# Side-chain swaps in a nanobody against a putative restriction endonuclease domain

Target, a putative restriction endonuclease domain-containing protein from Chroococcales: MCNNQTYEVFSSDLRVWIPEHKRGVYPDVMVITGDAIFNENRQDEIVNPCLIFEVLSPSTSSYDRGDKFLYYRSISYLKEYILVDQVNYFIEHYTKTENNQWLLQEYQDINDMIKLNSIDIDLKISDIYENISITK

Starting nanobody: QVQLQESGGGLVQAGGSLRLSCAASGSTSIMARLGWYRQAPGKQRELVAVIVLSAINYADSVKGRFTISRDNAKNTVYLQMDSLRPEDTAVYYCNAILLFRLNVEYWGQGTQVTVSS

Modelled complex:
């Protein structure tokens, strides 16, 4: 029986601790399967996100695609990383494969569906953008 | 914004059944959490059944008797309540949290369920 019947979803108010890089980061949205694992005895930072969404701004997009993603890849629990652009309708979906590779799939059609396998949901691209303003 | 409308409450004898419905309107946004809470007089509001992303969870007191389901095409969540007991008497509330607005909870106005012995 699948024991991943519980999920926890957090906004940018909860910090992720990345031990390998000694960095704390605040994802825009993160999902945890099962119970949150807190760093030490703290209740304000966790170590086990399975899925992270980042909404790109002009000031953060190079960081989110670069060093931040490098830090996230060291998290063994992390299976999916989704970047949502604010300038255009454009989504980058990174999925960790069995061979420690990351598959990138891009979405530009607002009518497309994206499958988030680690949390077993399908999202329509237009639904993702309903609450995200396009900045130009 | 999301508006939640419950229906299906009422008076039923112990051992009976009711089906609650909660229709969501106003937004097609992705729900991080969608489900049912209840509040009996003088008690705190408590979880009954919830869908978090794709996972379902029930309060221990209702497991095996209540079934939560959803119809994505109608944007509606249901609570099938079987083998009702007097202690299930409460106002039942629909609750939703959107995936990209996790700091905002949406609540319906509630529907009364009364189970007579």
């Amino acid at each position: 029986m699948c024991n991943n019947q519980t999920y926890e979803v957090f906004s940018s108010d909860l910090r992720v601790w990345i031990p390998e890089h000694k960095r704390g980061v605040y994802p825009d949205v993160m999902v945890i399967t099962g119970d949150a694992i807190f760093n030490e005895n703290r209740q304000d930072e966790i170590v086990n996100p399975c899925l992270i969404f980042e909404v790109l701004s002009p000031s953060t997009s190079s960081y989110d695609r670069g060093d931040k993603f490098l830090y996230y890849r060291s998290i063994s629990y992390l299976k999916e990383y989704i970047l949502v652009d604010q300038v255009n309708y454009f989504i980058e979906h990174y999925t960790k494969t069995e061979n420690n590779q990351w598959l990138l799939q891009e979405y530009q059609d607002i009518n497309d569906m994206i499958k988030l396998n680690s949390i077993d949901i399908d999202l329509k691209i237009s639904d993702i953008y309903e609450n995200i303003s396009i900045t130009k | 914004q999301v508006q939640l409308q419950e229906s299906g409450g009422g008076l039923v004898q112990a051992g009976g059944s009711l089906r609650l419905s909660c229709a969501a309107s106003g937004s097609t946004s992705i729900m991080a959490r969608l489900g049912w809470y209840r509040q009996a007089p003088g008690k705190q509001r408590e979880l009954v059944a919830v869908i978090v992303l794709s996972a379902i969870n029930y309060a221990d007191s209702v497991k095996g008797r209540f079934t939560i389901s959803r119809d994505n095409a109608k944007n509606t969540v249901y609570l099938q309540m079987d083998s009702l007991r007097p202690e299930d008497t409460a106002v039942y509330y629909c609750n939703a949290i959107l995936l990209f607005r996790l700091n905002v909870e949406y609540w319906g106005q509630g529907t009364q369920v009364t189970v007579s012995s």

The site comprised target strand residues such as Tyr7, Val9, Val29 and Phe53, nearby loops, and a helical stretch bearing Asp127, Ile128 and Glu130. Initially, the binder's CDR1 loop lay against the helix, CDR2 beside Tyr7, and CDR3 over Val29 and Phe53. Numbering is sequential along each chain rather than by an antibody scheme. All structures and binding outcomes here were computed, and none was measured in an assay.

## 1. Positions 29, 53 and 54

Swapping binder serine 29 to histidine, leucine 53 to isoleucine and serine 54 to tyrosine was predicted to impair binding relative to the start. Ser29 in CDR1 had hydrogen-bonded to target Glu130. In CDR2, Leu53 had occupied a hydrophobic patch of target Tyr7, Val9, Val31, Ile119 and Ile121, while Ser54 had bonded to the Ile119 backbone. The variant could not be placed reliably, and no single swap could be blamed.

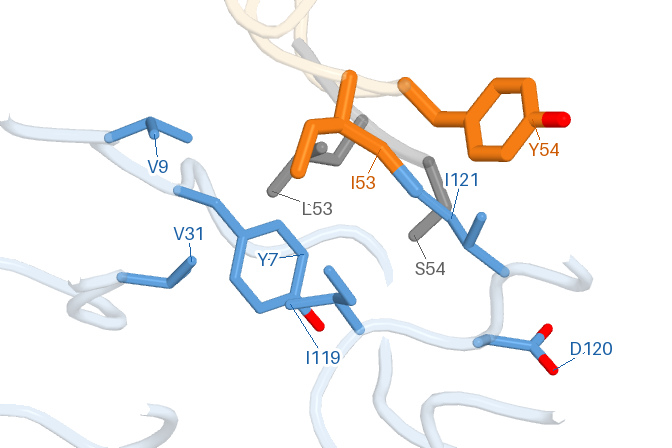
Leucine 53 to isoleucine and serine 54 to tyrosine near target Tyr7, Ile119 and Asp120, with old side chains gray, new ones orange and target residues blue. The close-ups each come from a single predicted structure, whose polar contacts are dashed; the text follows the consensus of the predictions, so the two can differ.

## 2. Position 102

With leucine 102 to isoleucine in CDR3, the nanobody was expected to be a weaker binder. Leucine had rested against target Val9, Phe10 and Ser11. Isoleucine branches closer to the backbone and may have fitted less well there, but no dependable pose emerged to show it.

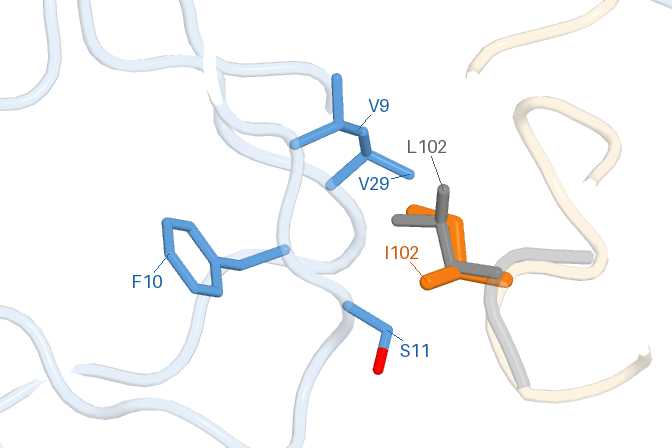
Leucine 102 to isoleucine near target Val9, Phe10 and Ser11.

## 3. Position 102

Binder leucine 102 to phenylalanine was also predicted to impair binding, and the placement was again uncertain. In the starting arrangement, the surface around target Val9 and Ser11 apparently required a particular shape as well as hydrophobicity.

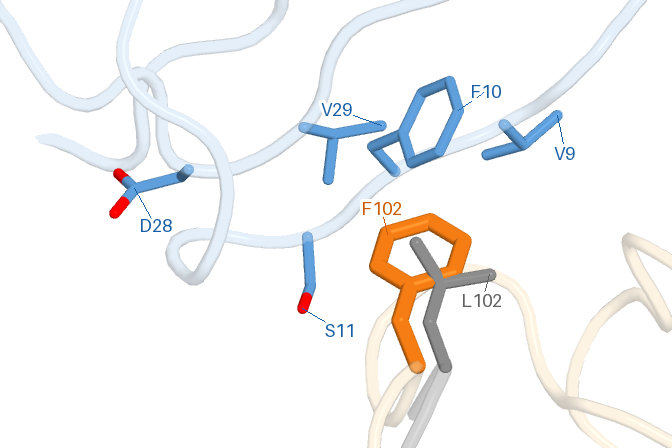
Leucine 102 to phenylalanine near target Val9, Ser11 and Val29.

## 4. Position 53

Binder leucine 53 to phenylalanine left predicted binding about the same, so the starting design stayed. The ring retained target Val9, Val31, Ile119 and Ile121 but lost Tyr7, and binder Ser27 lost its hydrogen bond to target Glu130. The patch accepted an aromatic ring without evident benefit.

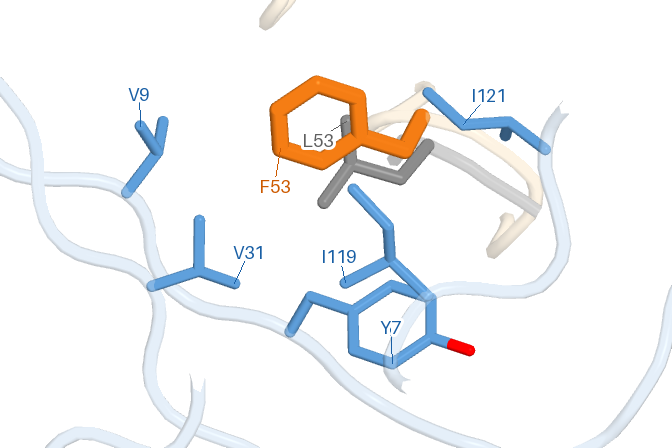
Leucine 53 to phenylalanine among target Tyr7, Val9, Val31, Ile119 and Ile121.

## 5. Positions 53, 54 and 97

A variant combining leucine 53 to phenylalanine, serine 54 to threonine and isoleucine 97 to glutamate was expected to be a far stronger binder. Binder Phe53 now covered the whole of leucine's patch, and Thr54 hydrogen-bonded to target Tyr7 in place of the Ile119 backbone. Position 97 in CDR3 made no stable contact before or after. Elsewhere, binder Ser27 switched from target Glu130 to Asp127, and binder Leu98 reached target Asn131.

Since phenylalanine alone had been neutral, the gain probably needed at least one of the other swaps. All three were carried forward.

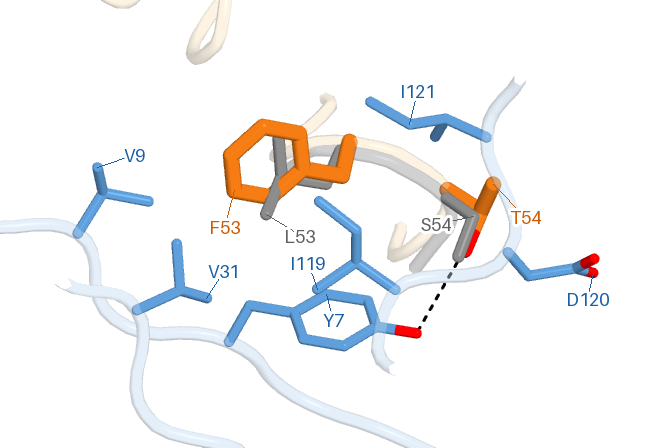
Leucine 53 to phenylalanine and serine 54 to threonine near target Tyr7, Ile119 and Asp120.

## 6. Position 102

In this new background, binder leucine 102 to isoleucine was predicted to impair binding against the best design so far. Isoleucine held target Val9 and Ser11 but lost Phe10 and Val29, suggesting that leucine's more distant branch reached this surface better. The newly gained binder Ser27 and Leu98 contacts also disappeared.

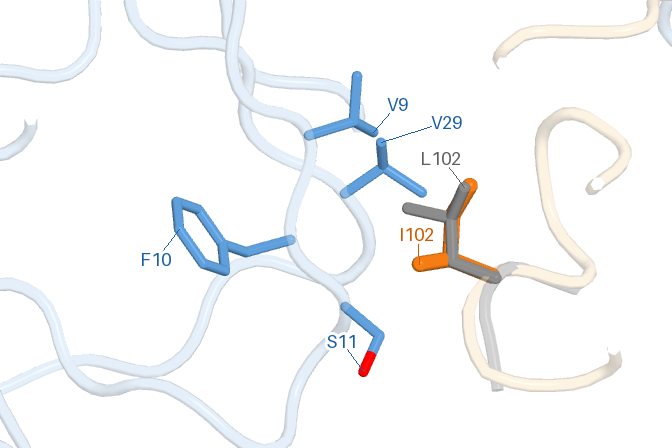
Leucine 102 to isoleucine beside target Val9, Phe10, Ser11 and Val29.

## 7. Position 99

Leucine 99 to tryptophan in CDR3 was predicted to impair binding severely. Leucine had lain against target Phe53, whereas the tryptophan variant had no trustworthy pose. The large indole may not have fitted the available space.

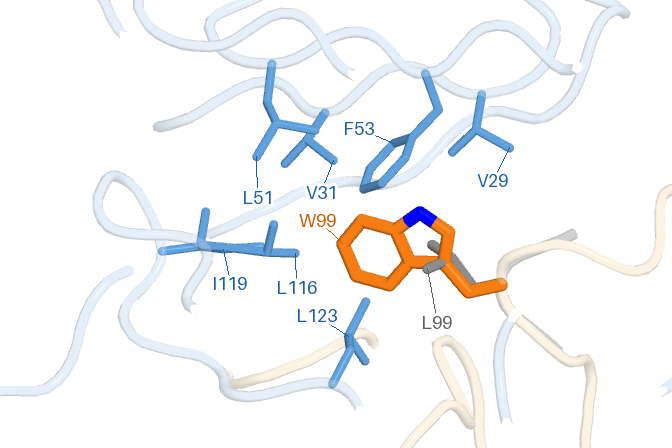
Leucine 99 to tryptophan near target Val29, Val31 and Phe53.

## 8. Position 30

Isoleucine 30 to threonine in CDR1 was predicted to improve binding, and the swap was kept. Threonine gave up target Leu123, stayed against Asp127 and Ile128, and added a hydrogen bond to Asn131. It retains isoleucine's branching but carries a hydroxyl, which plausibly suited this partly polar surface. Nearby, binder Ser29 took up contact with target Leu123.

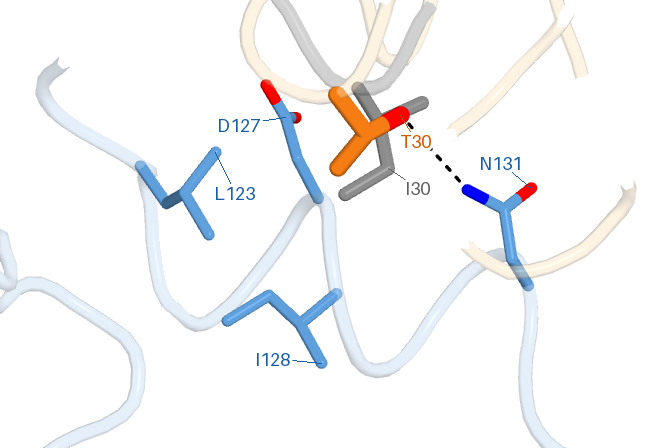
Isoleucine 30 to threonine near target Leu123, Asp127, Ile128 and Asn131.

## 9. Position 29

Swapping binder serine 29 to leucine gave what was expected to be a stronger binder, which became the best design so far. Serine had hydrogen-bonded to target Lys124 and Asp127, yet leucine made no lasting contact. Instead the pose shifted: binder Met31 met target Leu123 and Ile128, and binder Arg33 bonded to the backbone of target Val9. The benefit therefore seemed to come indirectly, from the reseating of the nanobody.

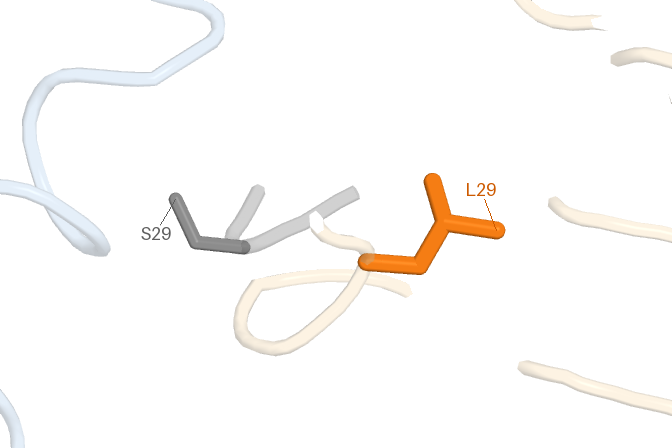
Serine 29 to leucine, with the old binder laid onto the new pose and no target residue near enough to draw.

## 10. Position 52

Valine 52 to glutamine in CDR2 was predicted to impair binding. Both side chains touched target Val9, but the variant lost the contacts of binder Arg33 and Leu99 with that residue. A polar amide was probably a poorer neighbor for Val9 than a compact hydrocarbon.

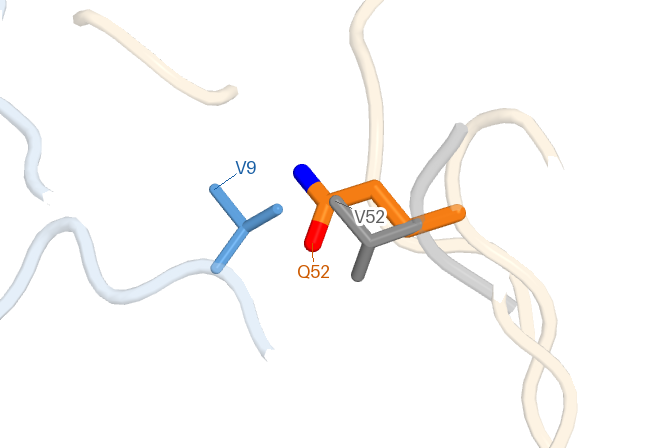
Valine 52 to glutamine beside target Val9.

## 11. Positions 53, 54 and 100

Together, binder phenylalanine 53 to leucine, threonine 54 to tryptophan and phenylalanine 100 to tryptophan were expected to make a weaker binder. Leu53 traded packing against target Tyr7 for a backbone hydrogen bond, while Trp54 abandoned threonine's bonds to Tyr7 for contact with Ile121 and Leu123. In CDR3, Trp100 kept target Val29, Phe53, Val55 and Ile132, adding Asp28 and a bond to the Ile128 backbone. The changes around Tyr7 may have outweighed these additions, although the swaps were not separated.

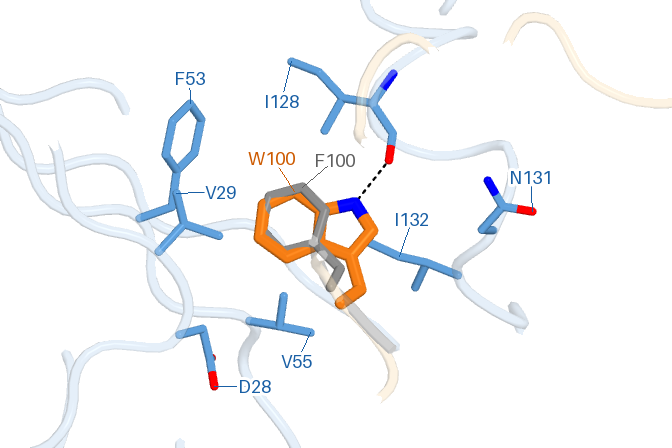
Phenylalanine 100 to tryptophan among target Asp28, Val29, Phe53, Val55 and Ile132.

## 12. Position 102

This time, binder leucine 102 to isoleucine made essentially no difference to predicted binding and was not kept. In the shifted pose, either side chain only grazed target Ser12. Shape presumably mattered less now that the position had left the Val9 surface.

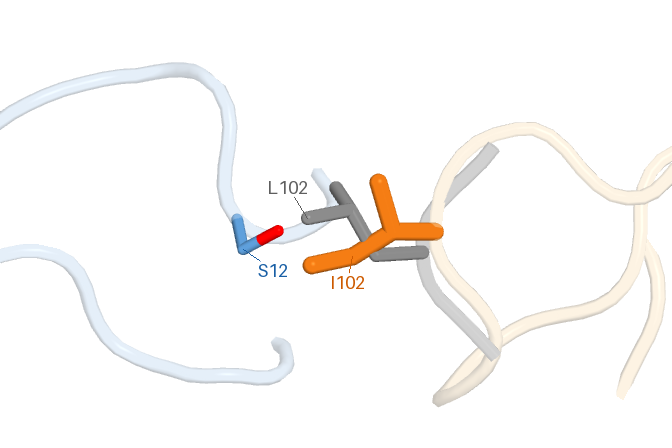
Leucine 102 to isoleucine near target Ser12.

## 13. Position 55

The CDR2 variant alanine 55 to valine was expected to be a weaker binder. Valine added contacts with target Glu8, Val9 and Ile119, but backbone hydrogen bonds from binder positions 54 and 55 to target Tyr7 were lost, as was the bond from binder Arg33 to Val9. The extra bulk probably held the loop off the strand.

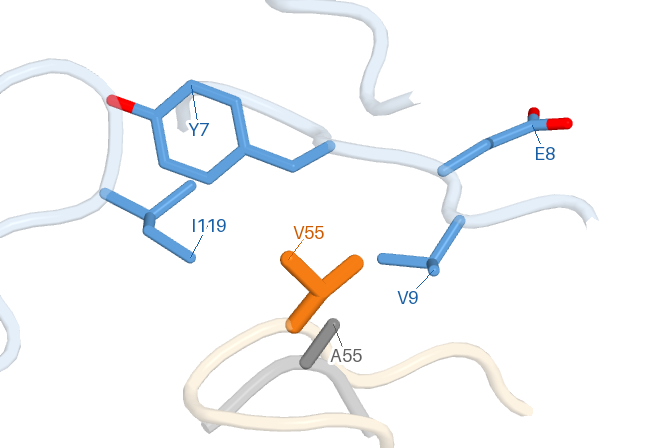
Alanine 55 to valine near target Tyr7, Glu8, Val9 and Ile119.

## 14. Positions 33, 53 and 54

Predicted binding was roughly unchanged by binder arginine 33 to tryptophan, phenylalanine 53 to tryptophan and threonine 54 to phenylalanine, so the best design so far stood. Trp33 in CDR1 preserved the bond to the target Val9 backbone and lay along Val9, Phe10 and Ser11. Trp53 gained target Ile119 but lost Tyr7. Phe54 touched target Ile121 and kept the backbone bond to Tyr7, but had no hydroxyl for threonine's side-chain bond. Gains and losses may have cancelled.

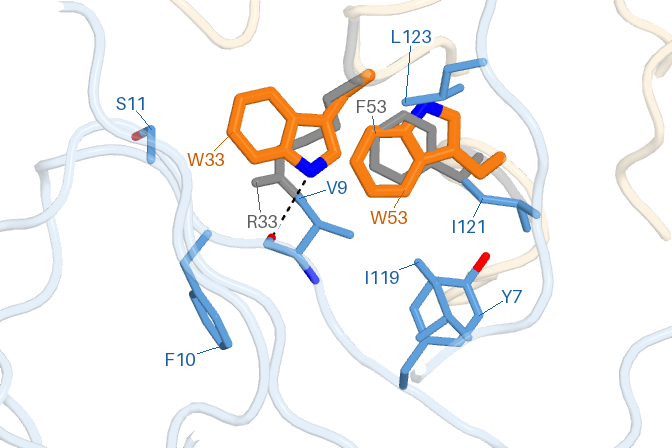
Phenylalanine 53 to tryptophan and arginine 33 to tryptophan near target Tyr7, Val9, Phe10 and Ile119.

## 15. Position 53

On its own, binder phenylalanine 53 to tryptophan was predicted to improve binding, and it was carried forward. The indole kept target Tyr7, Val9, Ile121 and Leu123 and extended to Val31, Leu116 and Ile119, apparently filling the hydrophobic patch more completely. Binder Thr28 also engaged target Asp127 and Glu130, although it had done so in variants 11 and 14 without a net gain. The comparison suggested that the other swaps in variant 14 had jointly offset the benefit of Trp53.

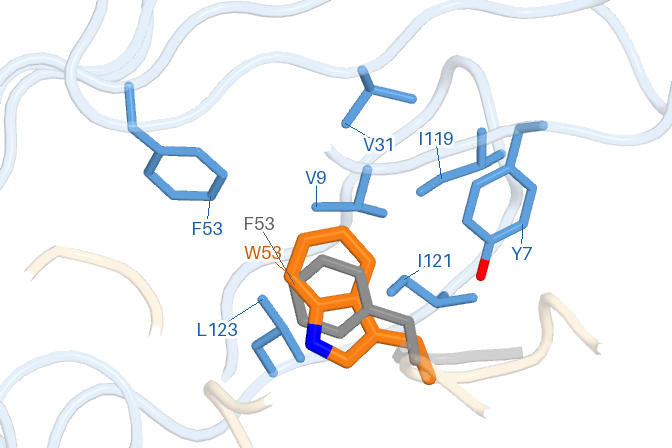
Phenylalanine 53 to tryptophan among target Tyr7, Val9, Val31, Ile119, Ile121 and Leu123.

## 16. Position 99

With leucine 99 to threonine, the nanobody was expected to be a much weaker binder. Leucine had sat against target Val9, while the shorter, polar threonine only brushed Ser11, Asp28 and Val29. CDR1 also moved its hydrogen bonds toward target Asn131, and binder Thr28 lost Asp127. Taken with variant 7, this suggested a need for a medium-sized hydrophobic side chain.

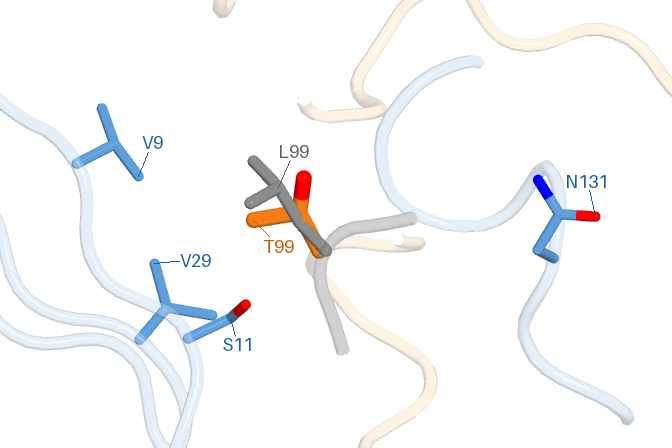
Leucine 99 to threonine near target Val9, Ser11 and Val29.

## What the predictions favored

Variant 15 was the best overall and was expected to be a far stronger binder than the start, with a confidently modelled interface. It carried Leu29, Thr30, Trp53, Thr54 and Glu97.

Final sequence: QVQLQESGGGLVQAGGSLRLSCAASGSTLTMARLGWYRQAPGKQRELVAVIVWTAINYADSVKGRFTISRDNAKNTVYLQMDSLRPEDTAVYYCNAELLFRLNVEYWGQGTQVTVSS

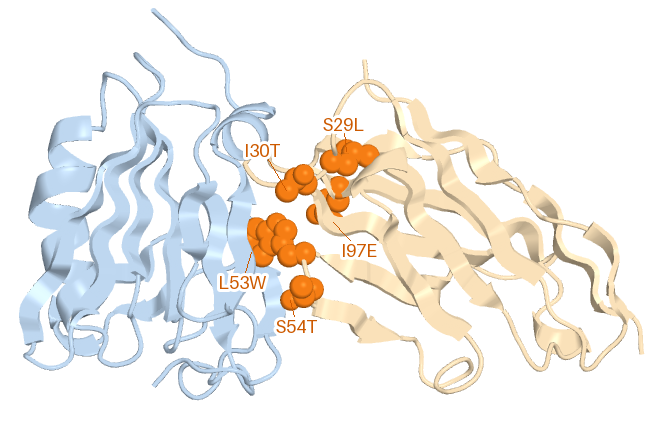
The whole final complex, with the target pale blue, the binder pale orange and side chains that differ from the start as orange spheres.

The predictions favored a hydrophobic center: tryptophan at binder position 53 in the patch between target Tyr7 and Leu123, and valine at 52 and leucine at 99 against target Val9. Binder Phe100 covered target Val29, Phe53, Val55 and Ile132, though it was never swapped alone.

Around this center, they favored small residues able to hydrogen-bond. Binder Thr54 and the backbone of Ala55 held target Tyr7, while binder Ser27, Thr28 and Thr30 met the acidic target pair Asp127 and Glu130. Leu29 appeared to help through the pose. The role of binder Glu97 remained unresolved, and it lay near the like charge of target Asp13.

The predictions argued against extra bulk at binder position 55, a polar amide at 52, and either a very large or a small polar residue at 99. Aromatics at 54 never featured in an improvement, and leucine at 102 was best left alone while it lay against the target strand. Added contacts tended not to help when they displaced hydrogen bonds to target Tyr7 and Val9.